# Side-chain swaps in a minibinder against an HxlR-type protein

How can a small helical protein grip a surface that is mostly charged and polar? This site, on an HTH hxlR-type domain-containing protein from Bacteroidota, mixes arginines and lysines with acidic groups, a few hydrophobic side chains and a loop. Covering such groups displaces water, a cost that new contacts must repay.

Target sequence: MKEKEPGNTECPLHSSKVLLSIGDALEAVNGKWRMKIIAVLLDEPKRFREISVLIGQITDRMLSIELKKLETNLLVRRTSKYSAQAEYELTDHGKSLKPLITELINWGEIHREKVIGSLKGE

Starting binder, 89 residues: SMAGLSRYQRVEVLAVELDKTYEKADEPDAIEKAKKAVEKFVKENPGFEKILDDFDKIVKENAGDEASIILMLAYSKLDRLVDALKAAQ

All structures and outcomes here are computed predictions, and none has been measured. Each candidate is made from the best design so far, called the parent, and compared with it. Target residues are marked as such, and all others are the binder's.

## D79W

What happens when D79 in helix 4 becomes tryptophan?

The swap is predicted to be neutral and is not kept. The aspartate's salt bridge to target R47 and hydrogen bond to target Q85 give way to packing against target A84 and Q85. Nearby R80 and D83 also lose polar contacts, so gains and losses may cancel.

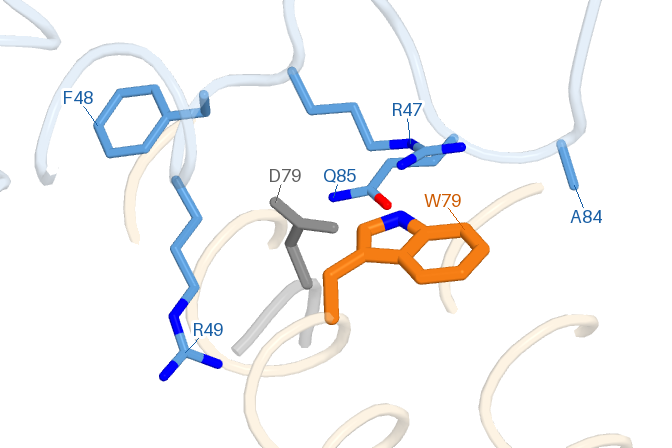
D79W beside target R47, A84 and Q85, with the old side chain gray, the new one orange and target residues blue. Each close-up shows one of several predicted models, with close polar atoms joined by dashes; the text counts only contacts that most of the models share.

## N62S

Does shortening N62 in helix 3 to serine matter?

Predicted affinity is about the same, and the parent stays. Asparagine hydrogen-bonds to target R61, which serine hardly reaches, suggesting that this bond contributes little.

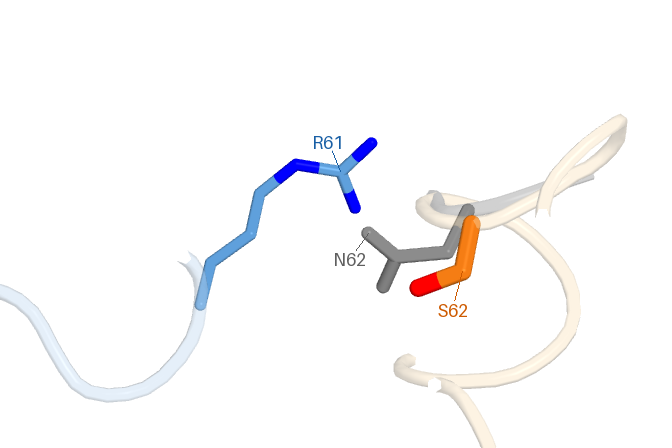
N62S beside target R61.

## A15M

What does methionine do in place of A15 in helix 1?

Predicted affinity increases, and this candidate becomes the parent. Alanine only grazes target Q85, whereas the longer methionine rests against it, plausibly filling spare space. Elsewhere, D19 gains a hydrogen bond to target S80, while L73 loses contact with target R61 and R80 its bond to target S52.

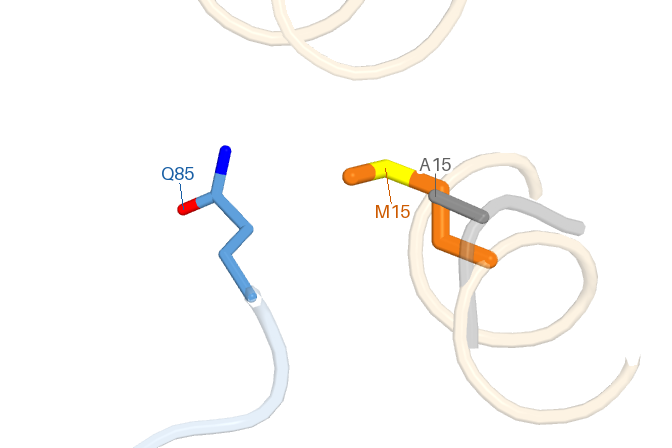
A15M beside target Q85.

## D79W with M15 present

How does D79W fare in this parent?

It is computed to be strongly unfavorable and is dropped. The aspartate's bonds to target R47 and Q85 are removed, and no reliable binding arrangement emerges. The contacts do not explain why the same swap is neutral without M15.

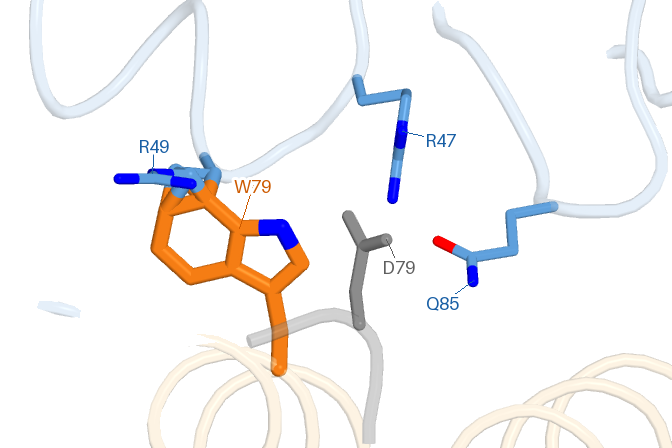
D79W near target R47, R49 and Q85.

## I69M

What if I69 in helix 4 becomes methionine?

A much weaker binder is expected, so isoleucine stays. It nestles against target S64, I65 and K68, while the methionine candidate cannot be placed with confidence. This patch may prefer a compact, branched shape.

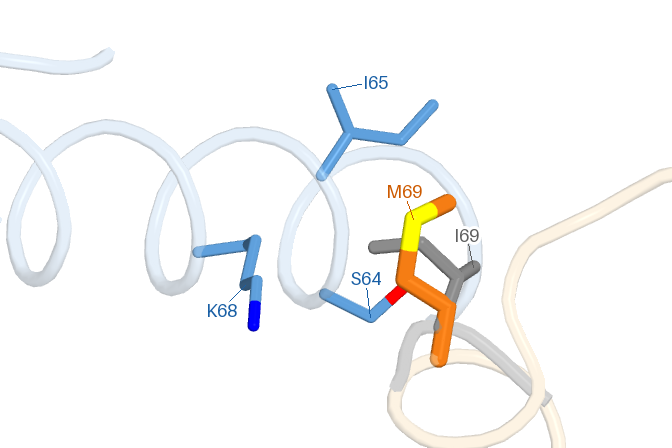
I69M near target S64, I65 and K68.

## D65K

What follows from reversing a charge in the binder's loop with D65K?

Predicted affinity decreases sharply, and the parent stands. D65 forms a salt bridge with target R61. Lysine would bring two positive charges together, which may be why the candidate's placement becomes uncertain.

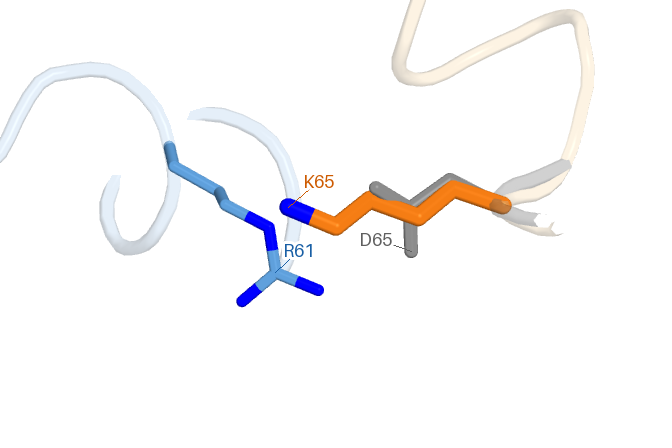
D65K laid onto the parent's pose, beside target R61.

## I69Y and M72T

How do I69Y and M72T act together in helix 4?

The pair is predicted to be highly deleterious and is discarded. In the parent, I69 covers target S64, I65 and K68, and M72 meets target F48, S64 and L67. The candidate has no dependable fit. Both swaps alter shape and add polarity, so either could disrupt this packing.

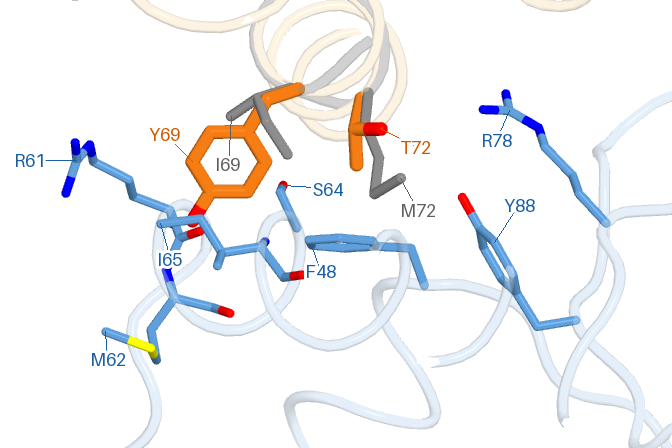
I69Y and M72T laid onto the parent's pose, near target F48, S64 and I65.

## S76D

What comes of replacing S76 in helix 4 with aspartate?

Predicted affinity increases greatly, making this the new parent. Both side chains lie against target F48, and M72 gains contact with target K68. Yet D76 also approaches the like-charged target D60, so the contacts do not readily explain the gain. Attraction to nearby target R49 may outweigh that repulsion.

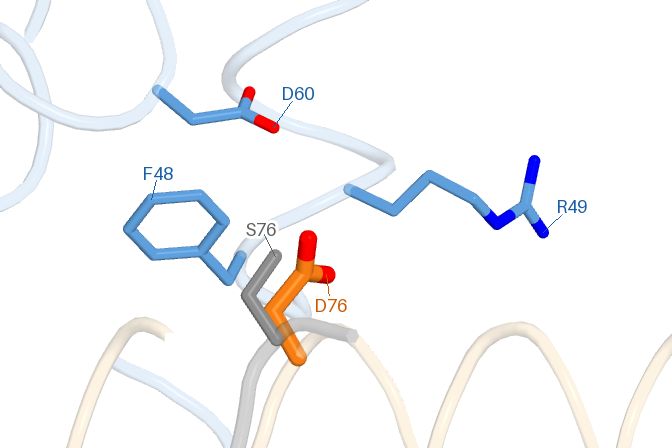
S76D among target F48, R49 and D60.

## D19F and D79I

What if two aspartates turn hydrophobic, through D19F and D79I?

The combination is computed to be very unfavorable and is left behind. It removes D19's polar bonds to target R78 and S80 and D79's to target R47 and Q85. No trustworthy complex results, and the two effects cannot be separated.

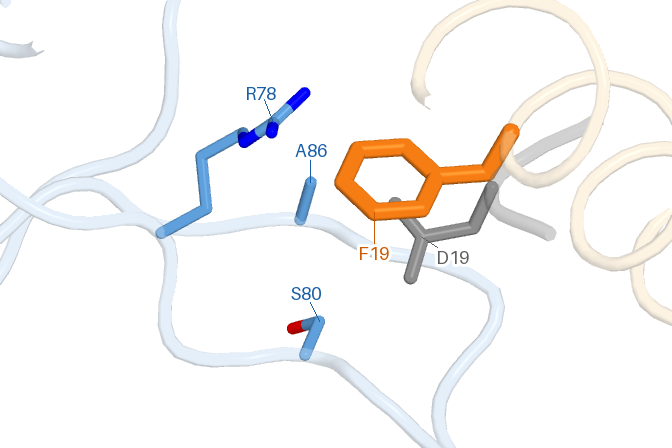
D19F near target R78, S80 and A86.

## Y22Q and D83W

How does the binder respond to Y22Q in helix 1 with D83W in helix 4?

It is expected to bind much more weakly, so neither is kept. Y22 hydrogen-bonds to target E71 and leans on target R78, while D83 pairs with target R47. Losing either anchor could account for the candidate's unsettled position.

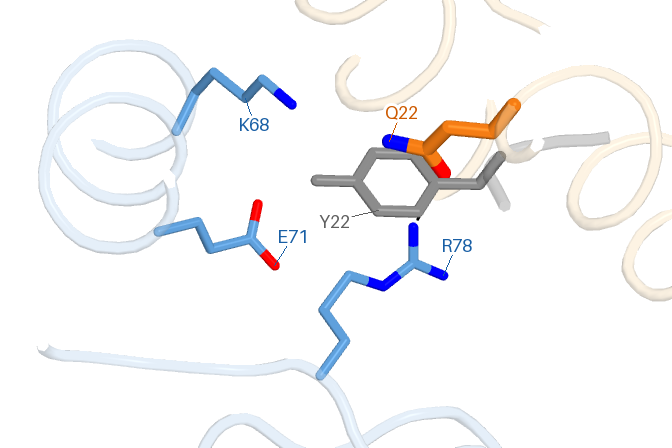
Y22Q near target K68, E71 and R78.

## M72F and K86R

What is the effect of M72F with K86R, both in helix 4?

Predicted affinity decreases steeply, and the parent remains. M72 fits against target S64, L67 and K68, whereas K86 only brushes target Q85. The rigid ring is thus the likelier cause, but neither swap is tested alone and the candidate's contacts are uncertain.

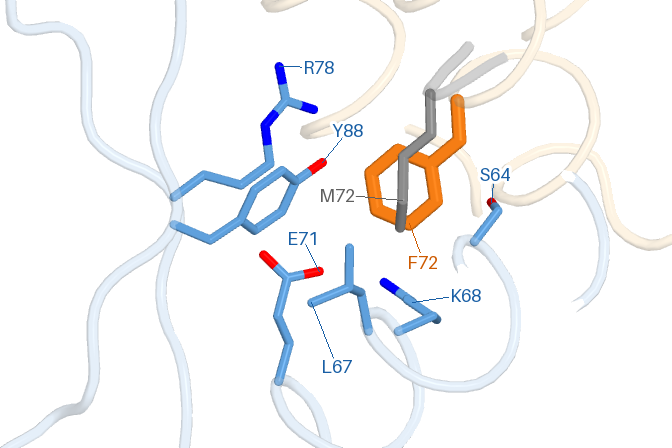
M72F near target S64, L67 and K68.

## D19W

What happens if D19 in helix 1 alone becomes tryptophan?

The swap is predicted to be strongly deleterious and is rejected. The ring lies against target R78 and Y82, and V82 gains contact with target Q85. This packing apparently cannot replace the aspartate's salt bridge to target R78 and hydrogen bond to target S80.

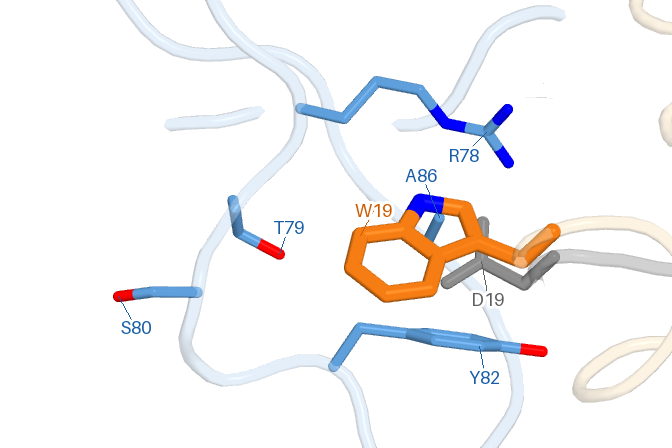
D19W near target R78, S80 and Y82.

## E12T and R80Y

Where does pairing E12T in helix 1 with R80Y in helix 4 lead?

A weaker binder is expected, so the parent is retained. Threonine preserves the contact with target A84. Tyrosine gives up R80's salt bridge to target D60 and most of its contact with target R49, while M72 leaves target K68. This points toward R80Y without isolating it.

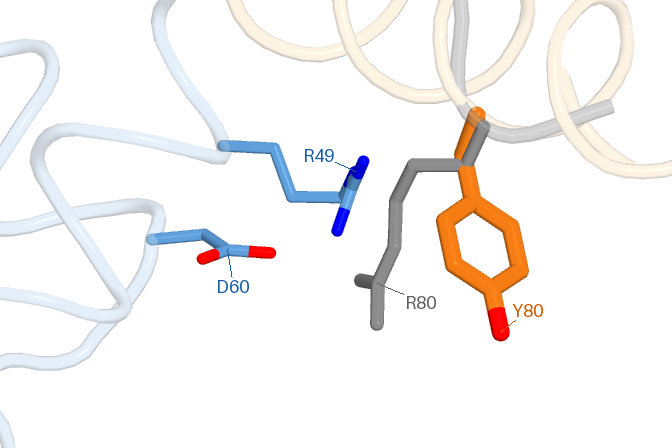
R80Y near target R49 and D60.

## E66S and S68W

What about E66S in the loop together with S68W in helix 4?

This candidate is computed to be far less favorable and is set aside. In the parent, S68 sits against target K68, which E66 just skims. No convincing placement emerges for the candidate, perhaps because tryptophan crowds the site or a useful negative charge is lost.

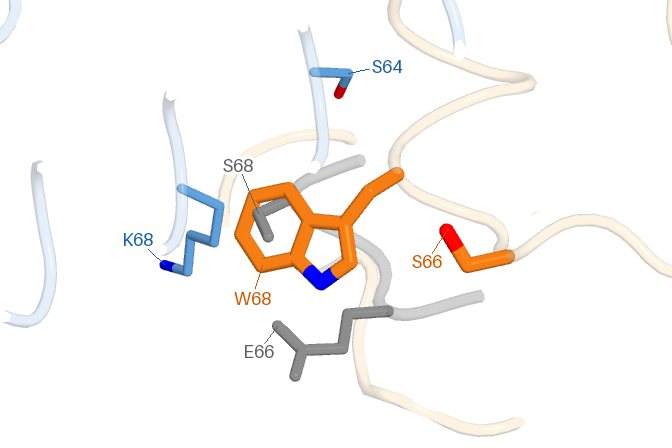
S68W and E66S near target S64 and K68.

## I69V

Does trimming I69 to valine make a difference?

The swap is predicted to be neutral, and isoleucine stays. Valine retains contact with target S64 and I65 and adds a backbone hydrogen bond with the former, although positions 69 and 72 both lose target K68. Unlike methionine, valine shares isoleucine's branching, which may explain the tolerance.

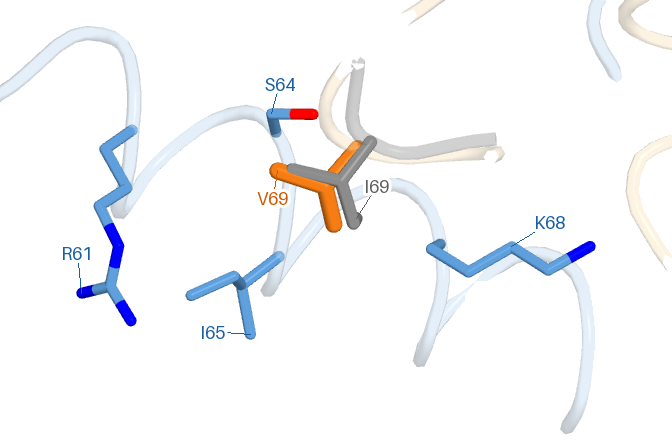
I69V near target S64, I65 and K68.

## R7K and D79W

What results when R7K in helix 1 accompanies D79W?

The pair is predicted to be beneficial, and both swaps enter the parent. Position 7 makes no lasting target contact either way. W79 trades the aspartate's polar bonds for packing against target R47, Q85 and A86. M15 now reaches target A84, V16 meets target S83, and Y75 hydrogen-bonds to the backbone of target Q85.

A closer fit along this target loop may be responsible. Given its earlier outcomes, any benefit from tryptophan seems to depend on context, possibly D76 or K7.

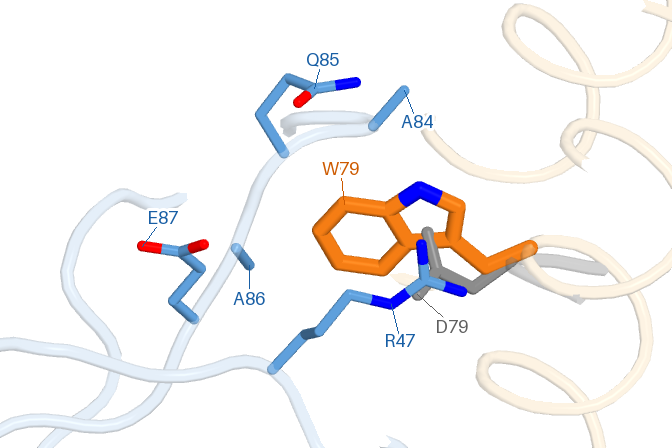
D79W near target R47, Q85 and A86.

## Y22K

How does lysine compare with tyrosine at position 22?

Predicted affinity decreases greatly, so Y22 stays. Although lysine could in principle pair with target E71, the candidate finds no clear position. Tyrosine's hydrogen bond to that glutamate and its ring against target R78 may both matter.

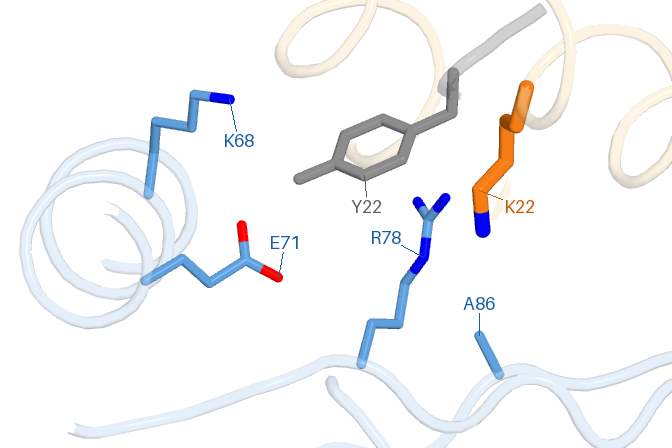
Y22K near target E71 and R78.

## W79D and R80Y

What if W79 returns to aspartate while R80 becomes tyrosine?

Together they are computed to be strongly unfavorable, and neither is adopted. D79 recovers its bonds to target R47 and Q85, but Y80 scarcely meets target R49, where arginine rests in the parent. M15 shifts from target A84 to Q85, and V16 loses target S83. Either swap could contribute.

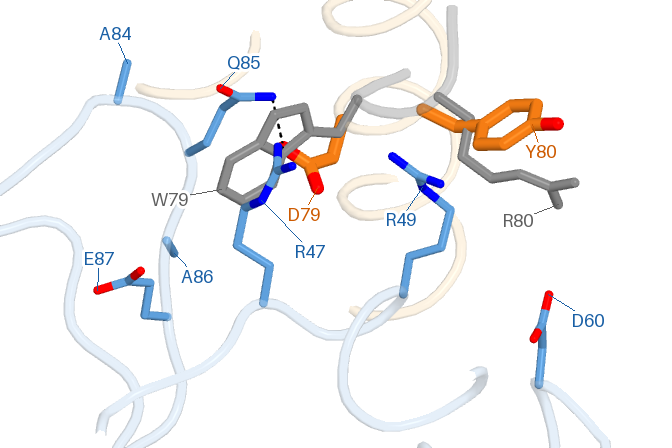
W79D and R80Y near target R47, R49, D60 and Q85.

## The resulting design

The best design carries R7K, A15M, S76D and D79W. It is expected to be a much stronger binder than the start, and its interface is modelled with confidence.

Final sequence: SMAGLSKYQRVEVLMVELDKTYEKADEPDAIEKAKKAVEKFVKENPGFEKILDDFDKIVKENAGDEASIILMLAYDKLWRLVDALKAAQ

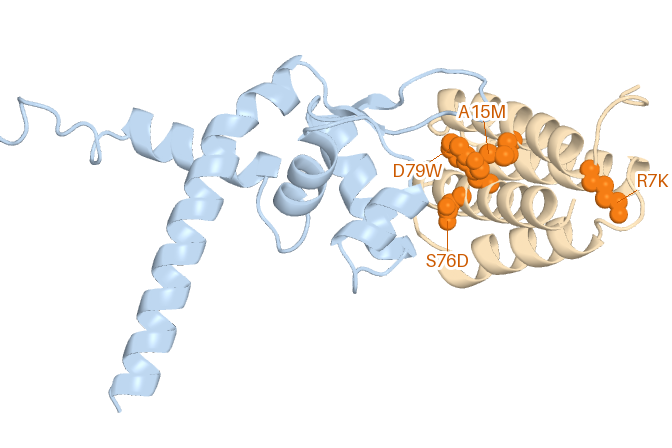
The whole final complex, with the target pale blue, the binder pale orange and the changed side chains as orange spheres.

## What does this target want from a binder?

The predictions favor acidic side chains facing the target's arginines. In the final model, D19 pairs with target R78, D65 with target R61, D76 with target R49 and D83 with target R47. Single swaps support the first three.

Against the target helix, they favor a compact, branched residue at 69 and retaining M72 and the small S68, though those two are changed only in pairs. Y22 supplies both a ring and a hydrogen bond. Along the target loop, M15, V16 and W79 provide packing, while Y75 bonds to the backbone. Tryptophan at 79 is favored only in the company of the other final swaps.

The predictions argue against lysine at 22 or 65, aromatic rings at 19, methionine at 69 and, less certainly, tyrosine in place of R80.